Minibinder variants against a Bacillales cell wall assembly protein

The target is a cell wall assembly protein from Bacillales: MWKEFISSISKDYLFKEPVINSELTQITAELKVELPEELLELLKETNGVFDNYGCPLIWSTSQIVKENLYFRNEVEFKDIYMPFDHLLFFSDAGNGDLFGYRILNGCIQNDDIYVWNHEDDSRKWIAPSLEAFIKGWATGEISV

The starting minibinder is: VRERLSDRSYAALKWYAGMLVDYGLPNEPSIREYARRFSNFLGGRVSEDEIFEELVELVEEVQQ

Structure prediction before any mutation:
């Protein structure tokens, strides 16, 4: 269970109500991509995971839709960054960097997690799965 | 502070200001936590207090 796994790492994370179907269909409708299985299963337990400051470990579905559209469409970014349509962001580091899956041919084809570095625009592999990402990021083994 | 931030770093701060307002977190503890993380990313080249003050100003602009 995702909530039990996350709680075993830290008691400071706060959970939300499970996602409902209309929230999931909004992601597909707006972002034109199906969520990877691991993220979908997590959202079915809790629609977002946040710390005591409100900083996300995992964004809610509304954040996923809004912020991915923001990064894909913001005119100011088109002059300073490569396009974002090959990424699905689901969390942020709190420092400008974002975490996400890679989209290839309209699909997320594996579980690999990437970090986008806002300063140099790099898109680097950081974890082999959502589980490994959460474990590493929440414990500080992964840092940005 | 603005002159010591790249255009990219400043764009990130503007995005955070919008996000903080959108998600109901334009409060001092939340802003300070983001300022801390941002200052750490910069290796302390711009202090947490300096980022905090800039972010407060940006949040206020979003709320206007």
């Amino acid at each position: 269970m995702w909530k039990e796994f996350i709680s075993s790492i830290s008691k400071d994370y706060l959970f939300k109500e499970p996602v409902i179907n209309s929230e999931l269909t909004q992601i597909t409708a707006e972002l034109k991509v199906e969520l990877p299985e691991e993220l979908l299963e997590l959202l079915k337990e809790t629609n977002g995971v946040f710390d005591n400051y409100g900083c996300p470990l995992i964004w809610s579905t509304s954040q996923i839709v809004k912020e991915n559209l923001y990064f894909r469409n913001e005119v100011e970014f088109k002059d300073i960054y490569m396009p974002f349509d090959h990424l699905l962001f689901f969390s942020d580091a709190g420092n400008g960097d974002l975490f996400g899956y890679r989209i290839l041919n309209g699909c997320i084809q594996n579980d690999d997690i990437y970090v986008w570095n806002h300063e140099d625009d790099s898109r680097k592999w950081i974890a082999p799965s959502l589980e490994a990402f959460i474990k590493g990021w929440a414990t500080g083994e992964i840092s940005v | 502070v603005r002159e010591r931030l790249s255009d990219r770093s400043y764009a990130a701060l503007k995005w955070y200001a919008g996000m903080l307002v959108d998600y109901g977190l334009p409060n001092e503890p939340s802003i300070r936590e983001y300022a801390r993380r941002f200052s750490n990313f910069l290796g302390g080249r711009v202090s947490e207090d300096e980022i905090f003050e800039e972010l407060v100003e940006l949040v206020e602009e979003v709320q206007q």

All structures and binding outcomes here are computed predictions, and none has been measured.

Round 1 makes the edit W15H in the binder's first helix. The tryptophan lies against target W59, E67, Y70, F71, D92 and L98 and hydrogen-bonds to E67. The edit is predicted to improve binding greatly, and the variant becomes the parent sequence. Histidine keeps the E67 bond and the Y70 and F71 contacts, while binder M19 reaches target E67 and binder K14 loses its salt bridge to target E76. The reduced packing does not explain the gain, though a smaller ring may fit better beside binder Y16.

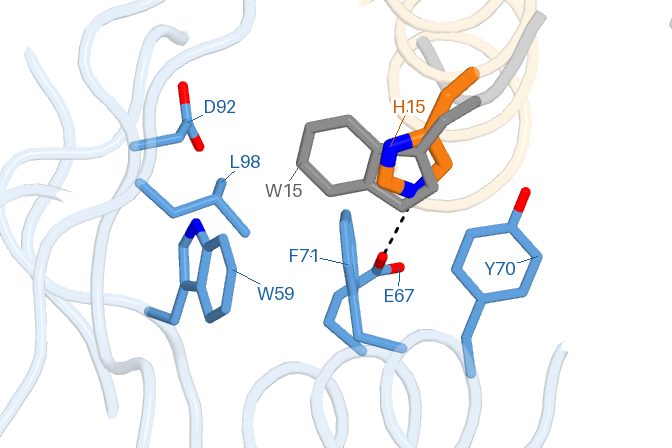
W15H, with the old side chain in gray, the new one in orange, and target W59, E67, Y70, F71, D92 and L98 in blue. Here and below, any dashes link polar atoms that lie close in one sampled model; only those that persist from model to model count as bonds in the text.

Round 2 tries S9V, replacing a first-helix serine that hydrogen-bonds to target H118 and E119. The variant is superior by the score and is carried forward. Valine rests against E119, which loses its bond to binder S6 but gains a salt bridge from binder R45. Binder K14 also regains target E76, so the benefit may be indirect.

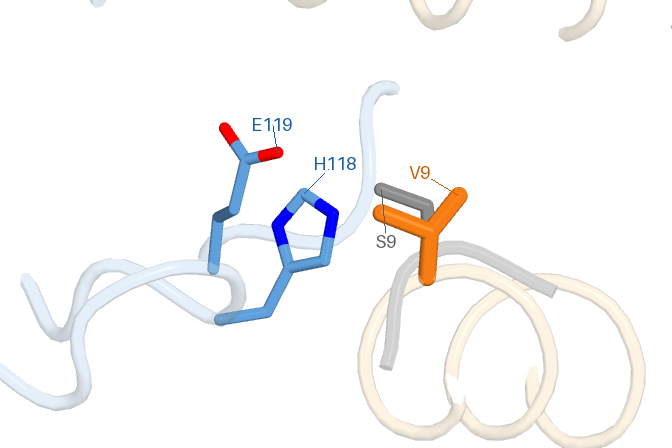
S9V beside target H118 and E119.

In round 3, H15W replaces the histidine that bonds to target E67 and touches Y70 and F71. This is predicted to impair binding severely, and H15 stays. Tryptophan recovers its broad contacts, but binder Y16 loses a hydrogen bond to the backbone of target D97. The adjacent large rings may be hard to seat together.

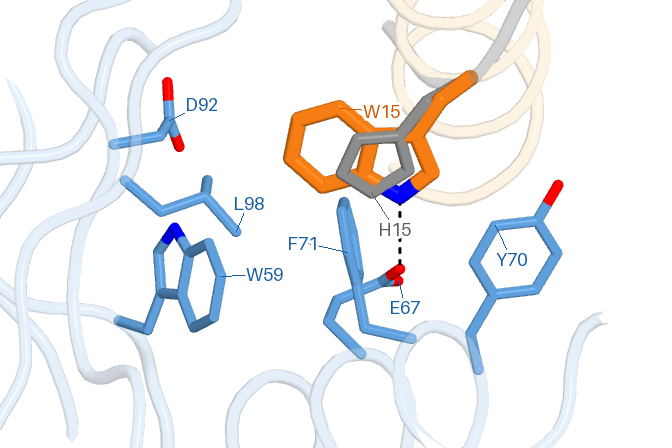
H15W among target W59, E67, Y70, F71, D92 and L98.

Round 4 combines R4M+Y16I+F38K+F41Y. Binder R4, in a loop, has no lasting target contact, and Y16 bonds to target D92 and the backbone of G94 and D97. In the second helix, F38 covers target G94 to G96, and F41 meets target N95, D97 and N117 to E119. By the score the combination is far inferior, and it is dropped. I16 touches only target N95, K38 bonds to target H118 and the N95 backbone, and Y41 bonds to target N117 and E119. Losing the Y16 bonds and the binder's R45 salt bridge may matter, but no edit is isolated.

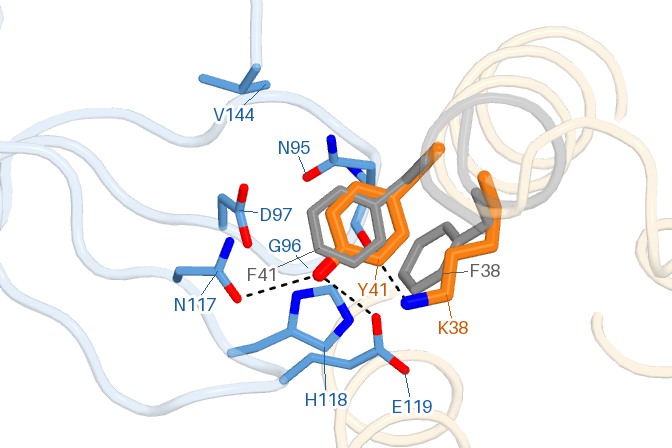
F41Y and F38K near target N95, N117, H118 and E119.

Round 5 tests Y16E alone, at the tyrosine that bonds to target D92 and lies along G94 and G96. The edit is predicted to impair binding and is not kept. Glutamate still touches G94, but it loses the hydrogen bonds and brings a negative charge close to D92, which probably repels it.

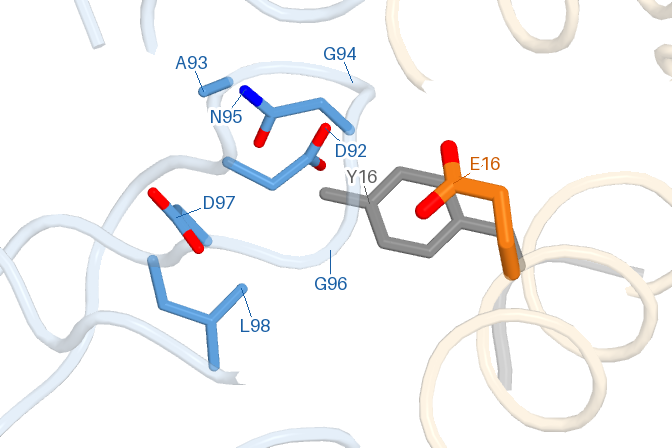
Y16E beside the target stretch from D92 to L98.

Round 6 applies V9S+H15W+Y16I+F38K. In the parent sequence, V9 touches target E119, H15 meets target E67, Y70 and F71, and both Y16 and F38 lie on the target's G94 to G96 loop. The result is superior by the score, and all four edits are carried forward. Binder S9 and S6 bond to target E119 again, W15 regains its wide contacts, I16 only grazes the loop, and K38 bonds to target H118 and the N95 backbone. This design differs from the start only by Y16I+F38K, so that pair helps in the presence of W15, perhaps by relieving crowding and adding polar contacts.

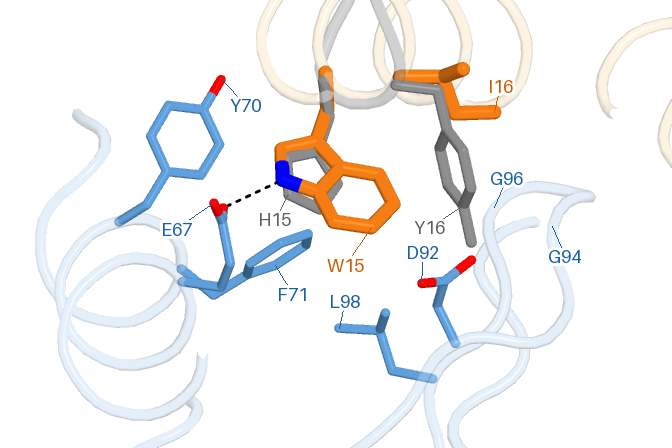
H15W and Y16I with target E67, Y70, F71, D92, G94, G96 and L98.

Round 7 makes W15F, where the tryptophan bonds to target E67 and spans W59, Y70, F71, D92 and L98. The variant is inferior by the score, so W15 remains. Phenylalanine loses W59 and D92 and cannot donate a hydrogen bond to E67. Both tryptophan and histidine make that bond, which suggests that a ring NH is useful here.

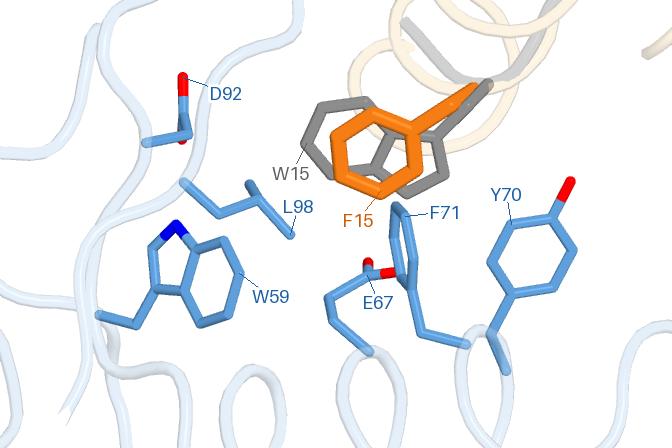
W15F among target W59, E67, Y70, F71, D92 and L98.

Round 8 changes the first helix with R8E+S9Q+I16Y+D22E. Binder R8 bonds to the backbone of target I80 and E119, S9 bonds to target E119, I16 skims the target's G94 to G96 loop, and D22 pairs with target K66. Together the edits are predicted to impair binding heavily, and none is kept. The binder cannot be placed reliably, so its new contacts are unknown. Reversing a charge beside E119 is one plausible cause among several.

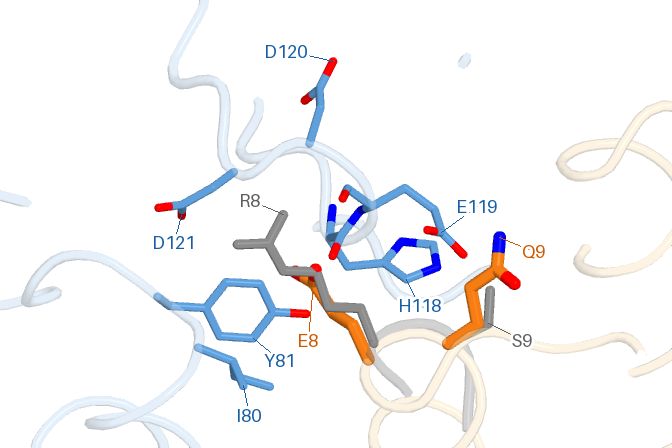
R8E and S9Q, overlaid on the pose of the parent sequence, with target I80, Y81 and H118 to D121.

Round 9 tries R8V. Besides its backbone bonds, the arginine lies along target I80, Y81 and E119. The score rates this variant inferior, and R8 is retained. Valine touches only E119, and binder K14 loses its salt bridge to target E76. A short nonpolar side chain probably cannot replace arginine's reach or its hydrogen bonds.

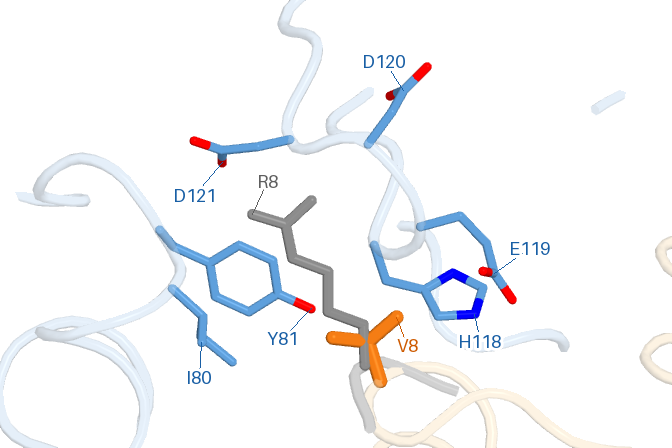
R8V near target I80, Y81 and E119.

In round 10, F41H alters the ring that rests on target N95, H118 and E119. Predicted binding is about the same, and the parent sequence stands. Histidine keeps those contacts and bonds to target D97, while binder K38 trades its N95 backbone bond for a salt bridge with E119. The preserved ring packing may be what counts.

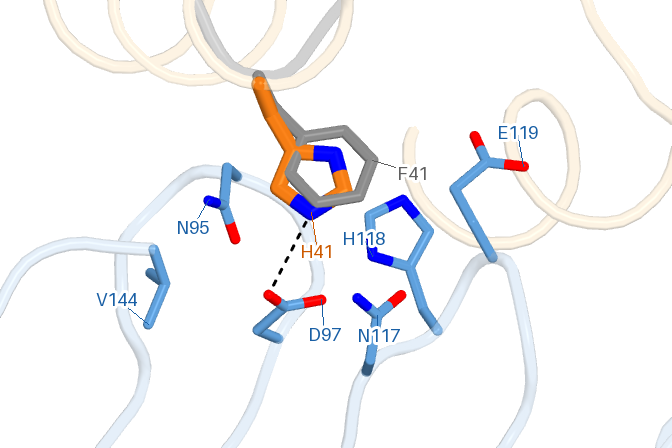
F41H with target N95, D97, H118 and E119.

Round 11 makes S9Q at the serine that bonds to target E119. A large impairment of binding is predicted, and the edit is discarded. Glutamine also bonds to E119 and presses against it, but binder S6 loses its own bond there, and binder E33 comes close to the like-charged target D51. The longer side chain may shift the binder. The lost S6 bond is unlikely to be the whole reason, since S9V loses it too.

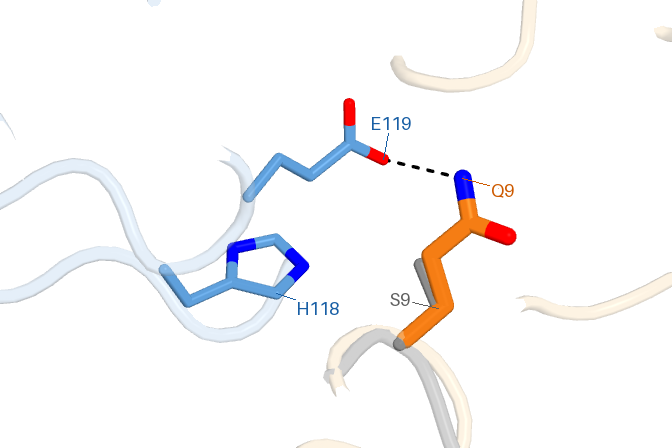
S9Q beside target H118 and E119.

Round 12 tests R37W in the second helix. The arginine forms a salt bridge with target D51, bonds to the A93 backbone and lies over C55 and G94. The variant is far inferior by the score and is set aside. No dependable binding position emerges for it. Tryptophan lacks the charge and may be too bulky and rigid for this spot.

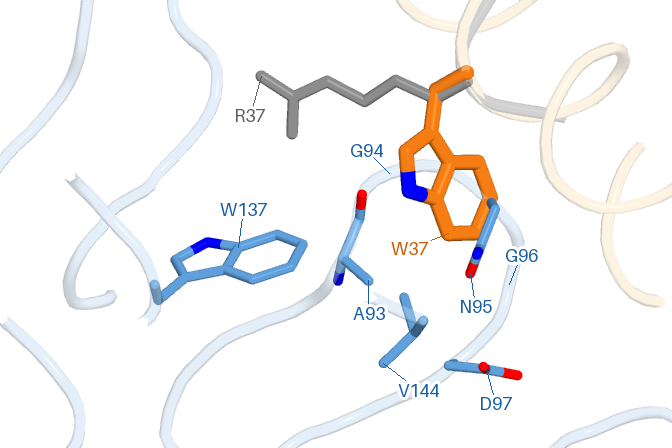
R37W, overlaid on the pose of the parent sequence, with target A93 to D97, W137 and V144.

Round 13 brings S9Q+A12I+K14E+Y23I. Binder S9 bonds to target E119, A12 touches target H118, K14 pairs with target E76, and Y23 meets target Q63 and bonds to E67. The set is predicted to impair binding sharply and is not adopted. I12 gains target F71, G96 and W116, but E14 faces the negative E76 and I23 loses the E67 bond. Q9 behaves as it does alone, which could account for the drop, so the other edits cannot be judged separately.

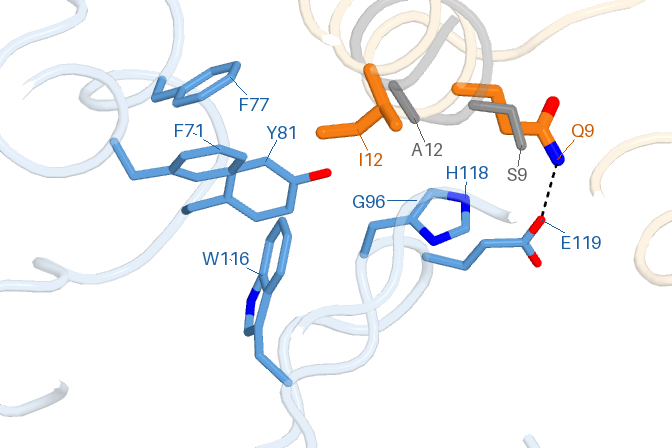
A12I and S9Q with target F71, G96, W116, H118 and E119.

Round 14 tries D22E, lengthening an acid that forms a salt bridge with target K66 while sitting near target E67. The score is essentially unchanged, so D22 stays. Glutamate touches K66 with neither the salt bridge nor the close approach to E67, and these effects may cancel.

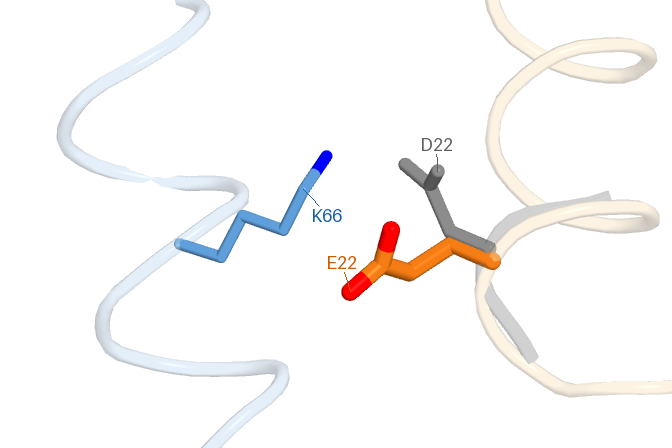
D22E beside target K66.

Round 15 makes F41Y on its own, at the phenylalanine lying against target N95, H118 and E119. The variant is about level with the parent sequence by the score and does not replace it. Tyrosine keeps the packing and adds a hydrogen bond to target N117. As with histidine, an extra polar contact here seems to bring little.

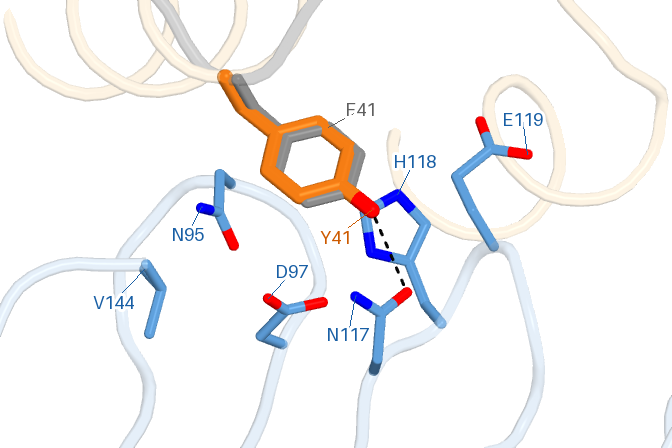
F41Y with target N95, N117, H118 and E119.

In round 16, I16L reshapes a side chain that only brushes target G94, N95 and G96. The edit is predicted to impair binding, and I16 is kept. Leucine sits more firmly against G94 and N95, so the contacts do not explain the loss.

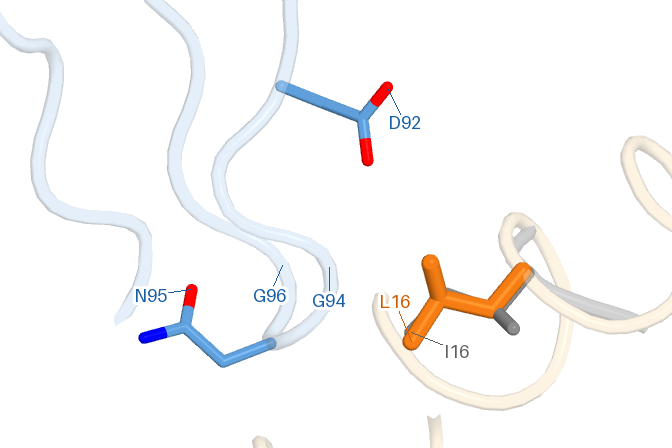
I16L near target D92, G94, N95 and G96.

Round 17 tests Y34H, at a second-helix tyrosine resting on target C55 and G94. This variant is superior by the score and becomes the parent sequence. Histidine touches only G94. Elsewhere, binder I16 settles against target N95 and binder S9 adds a backbone bond to target E119, while binder K38 loses its N95 backbone bond. The smaller ring may let the helices seat a little differently.

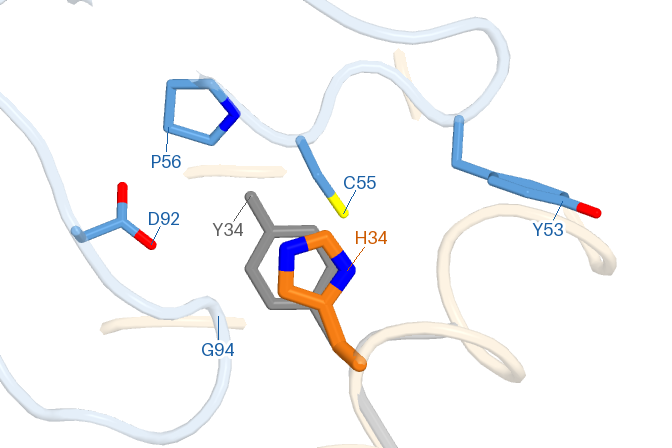
Y34H with target Y53, C55, P56, D92 and G94.

Round 18 makes E33A, trimming a second-helix glutamate that touches target Y53. Predicted binding hardly moves, and E33 is retained. Alanine still reaches Y53, which suggests that the acid group is dispensable. Binder L25 loses target G54 and binder R37 loses its salt bridge to target D51, with no evident net cost.

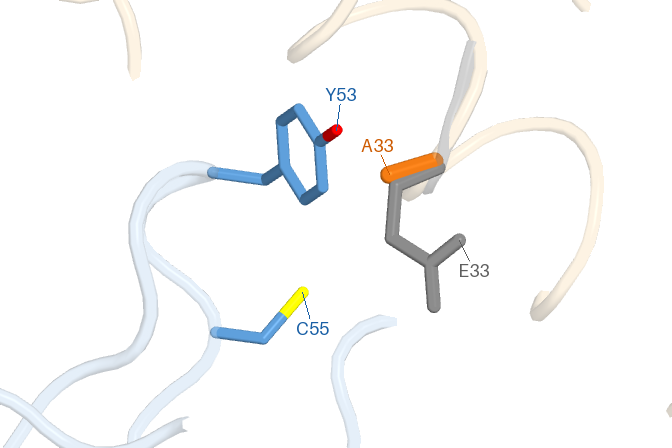
E33A beside target Y53 and C55.

The best design overall comes from round 17. It differs from the start by Y16I+Y34H+F38K, is far superior to it by the score, and has a confidently predicted interface. Its sequence is: VRERLSDRSYAALKWIAGMLVDYGLPNEPSIREHARRKSNFLGGRVSEDEIFEELVELVEEVQQ

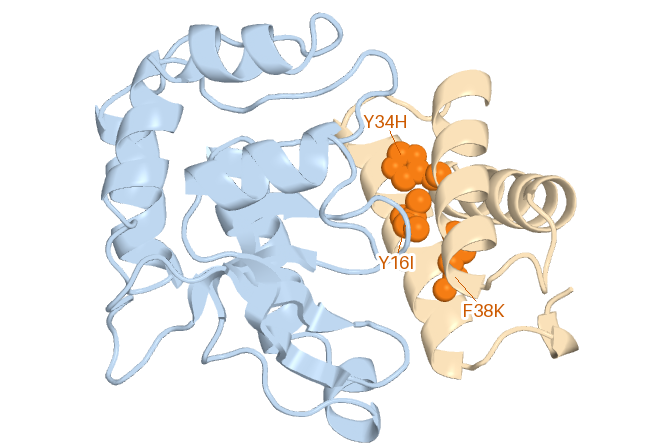
The final complex, with the target in pale blue, the binder in pale orange, and the side chains that differ from the start as orange spheres.

The predictions favor a binder whose first helix offers an aromatic hydrogen-bond donor at position 15 to target E67, Y70 and F71. The choice depends on context: histidine is preferred alongside binder Y16 and F38, while the best design pairs tryptophan with I16 and K38. Around target E119, they favor a long, positive arginine at binder position 8 and a small residue, serine or valine, at 9. The target's G94 to G96 loop is best met by binder I16, H34, R37 and K38, with R37 also reaching target D51 and K38 bonding to target H118. Binder position 41 accepts any of the three rings tried, and positions 22 and 33 tolerate glutamate and alanine respectively.

In the binder, the predictions argue against glutamine at 9, phenylalanine at 15, glutamate or leucine at 16, and exchanging R8 for valine or R37 for tryptophan. New acids facing this largely acidic surface look risky, and added packing or hydrogen bonds do not by themselves improve predicted binding.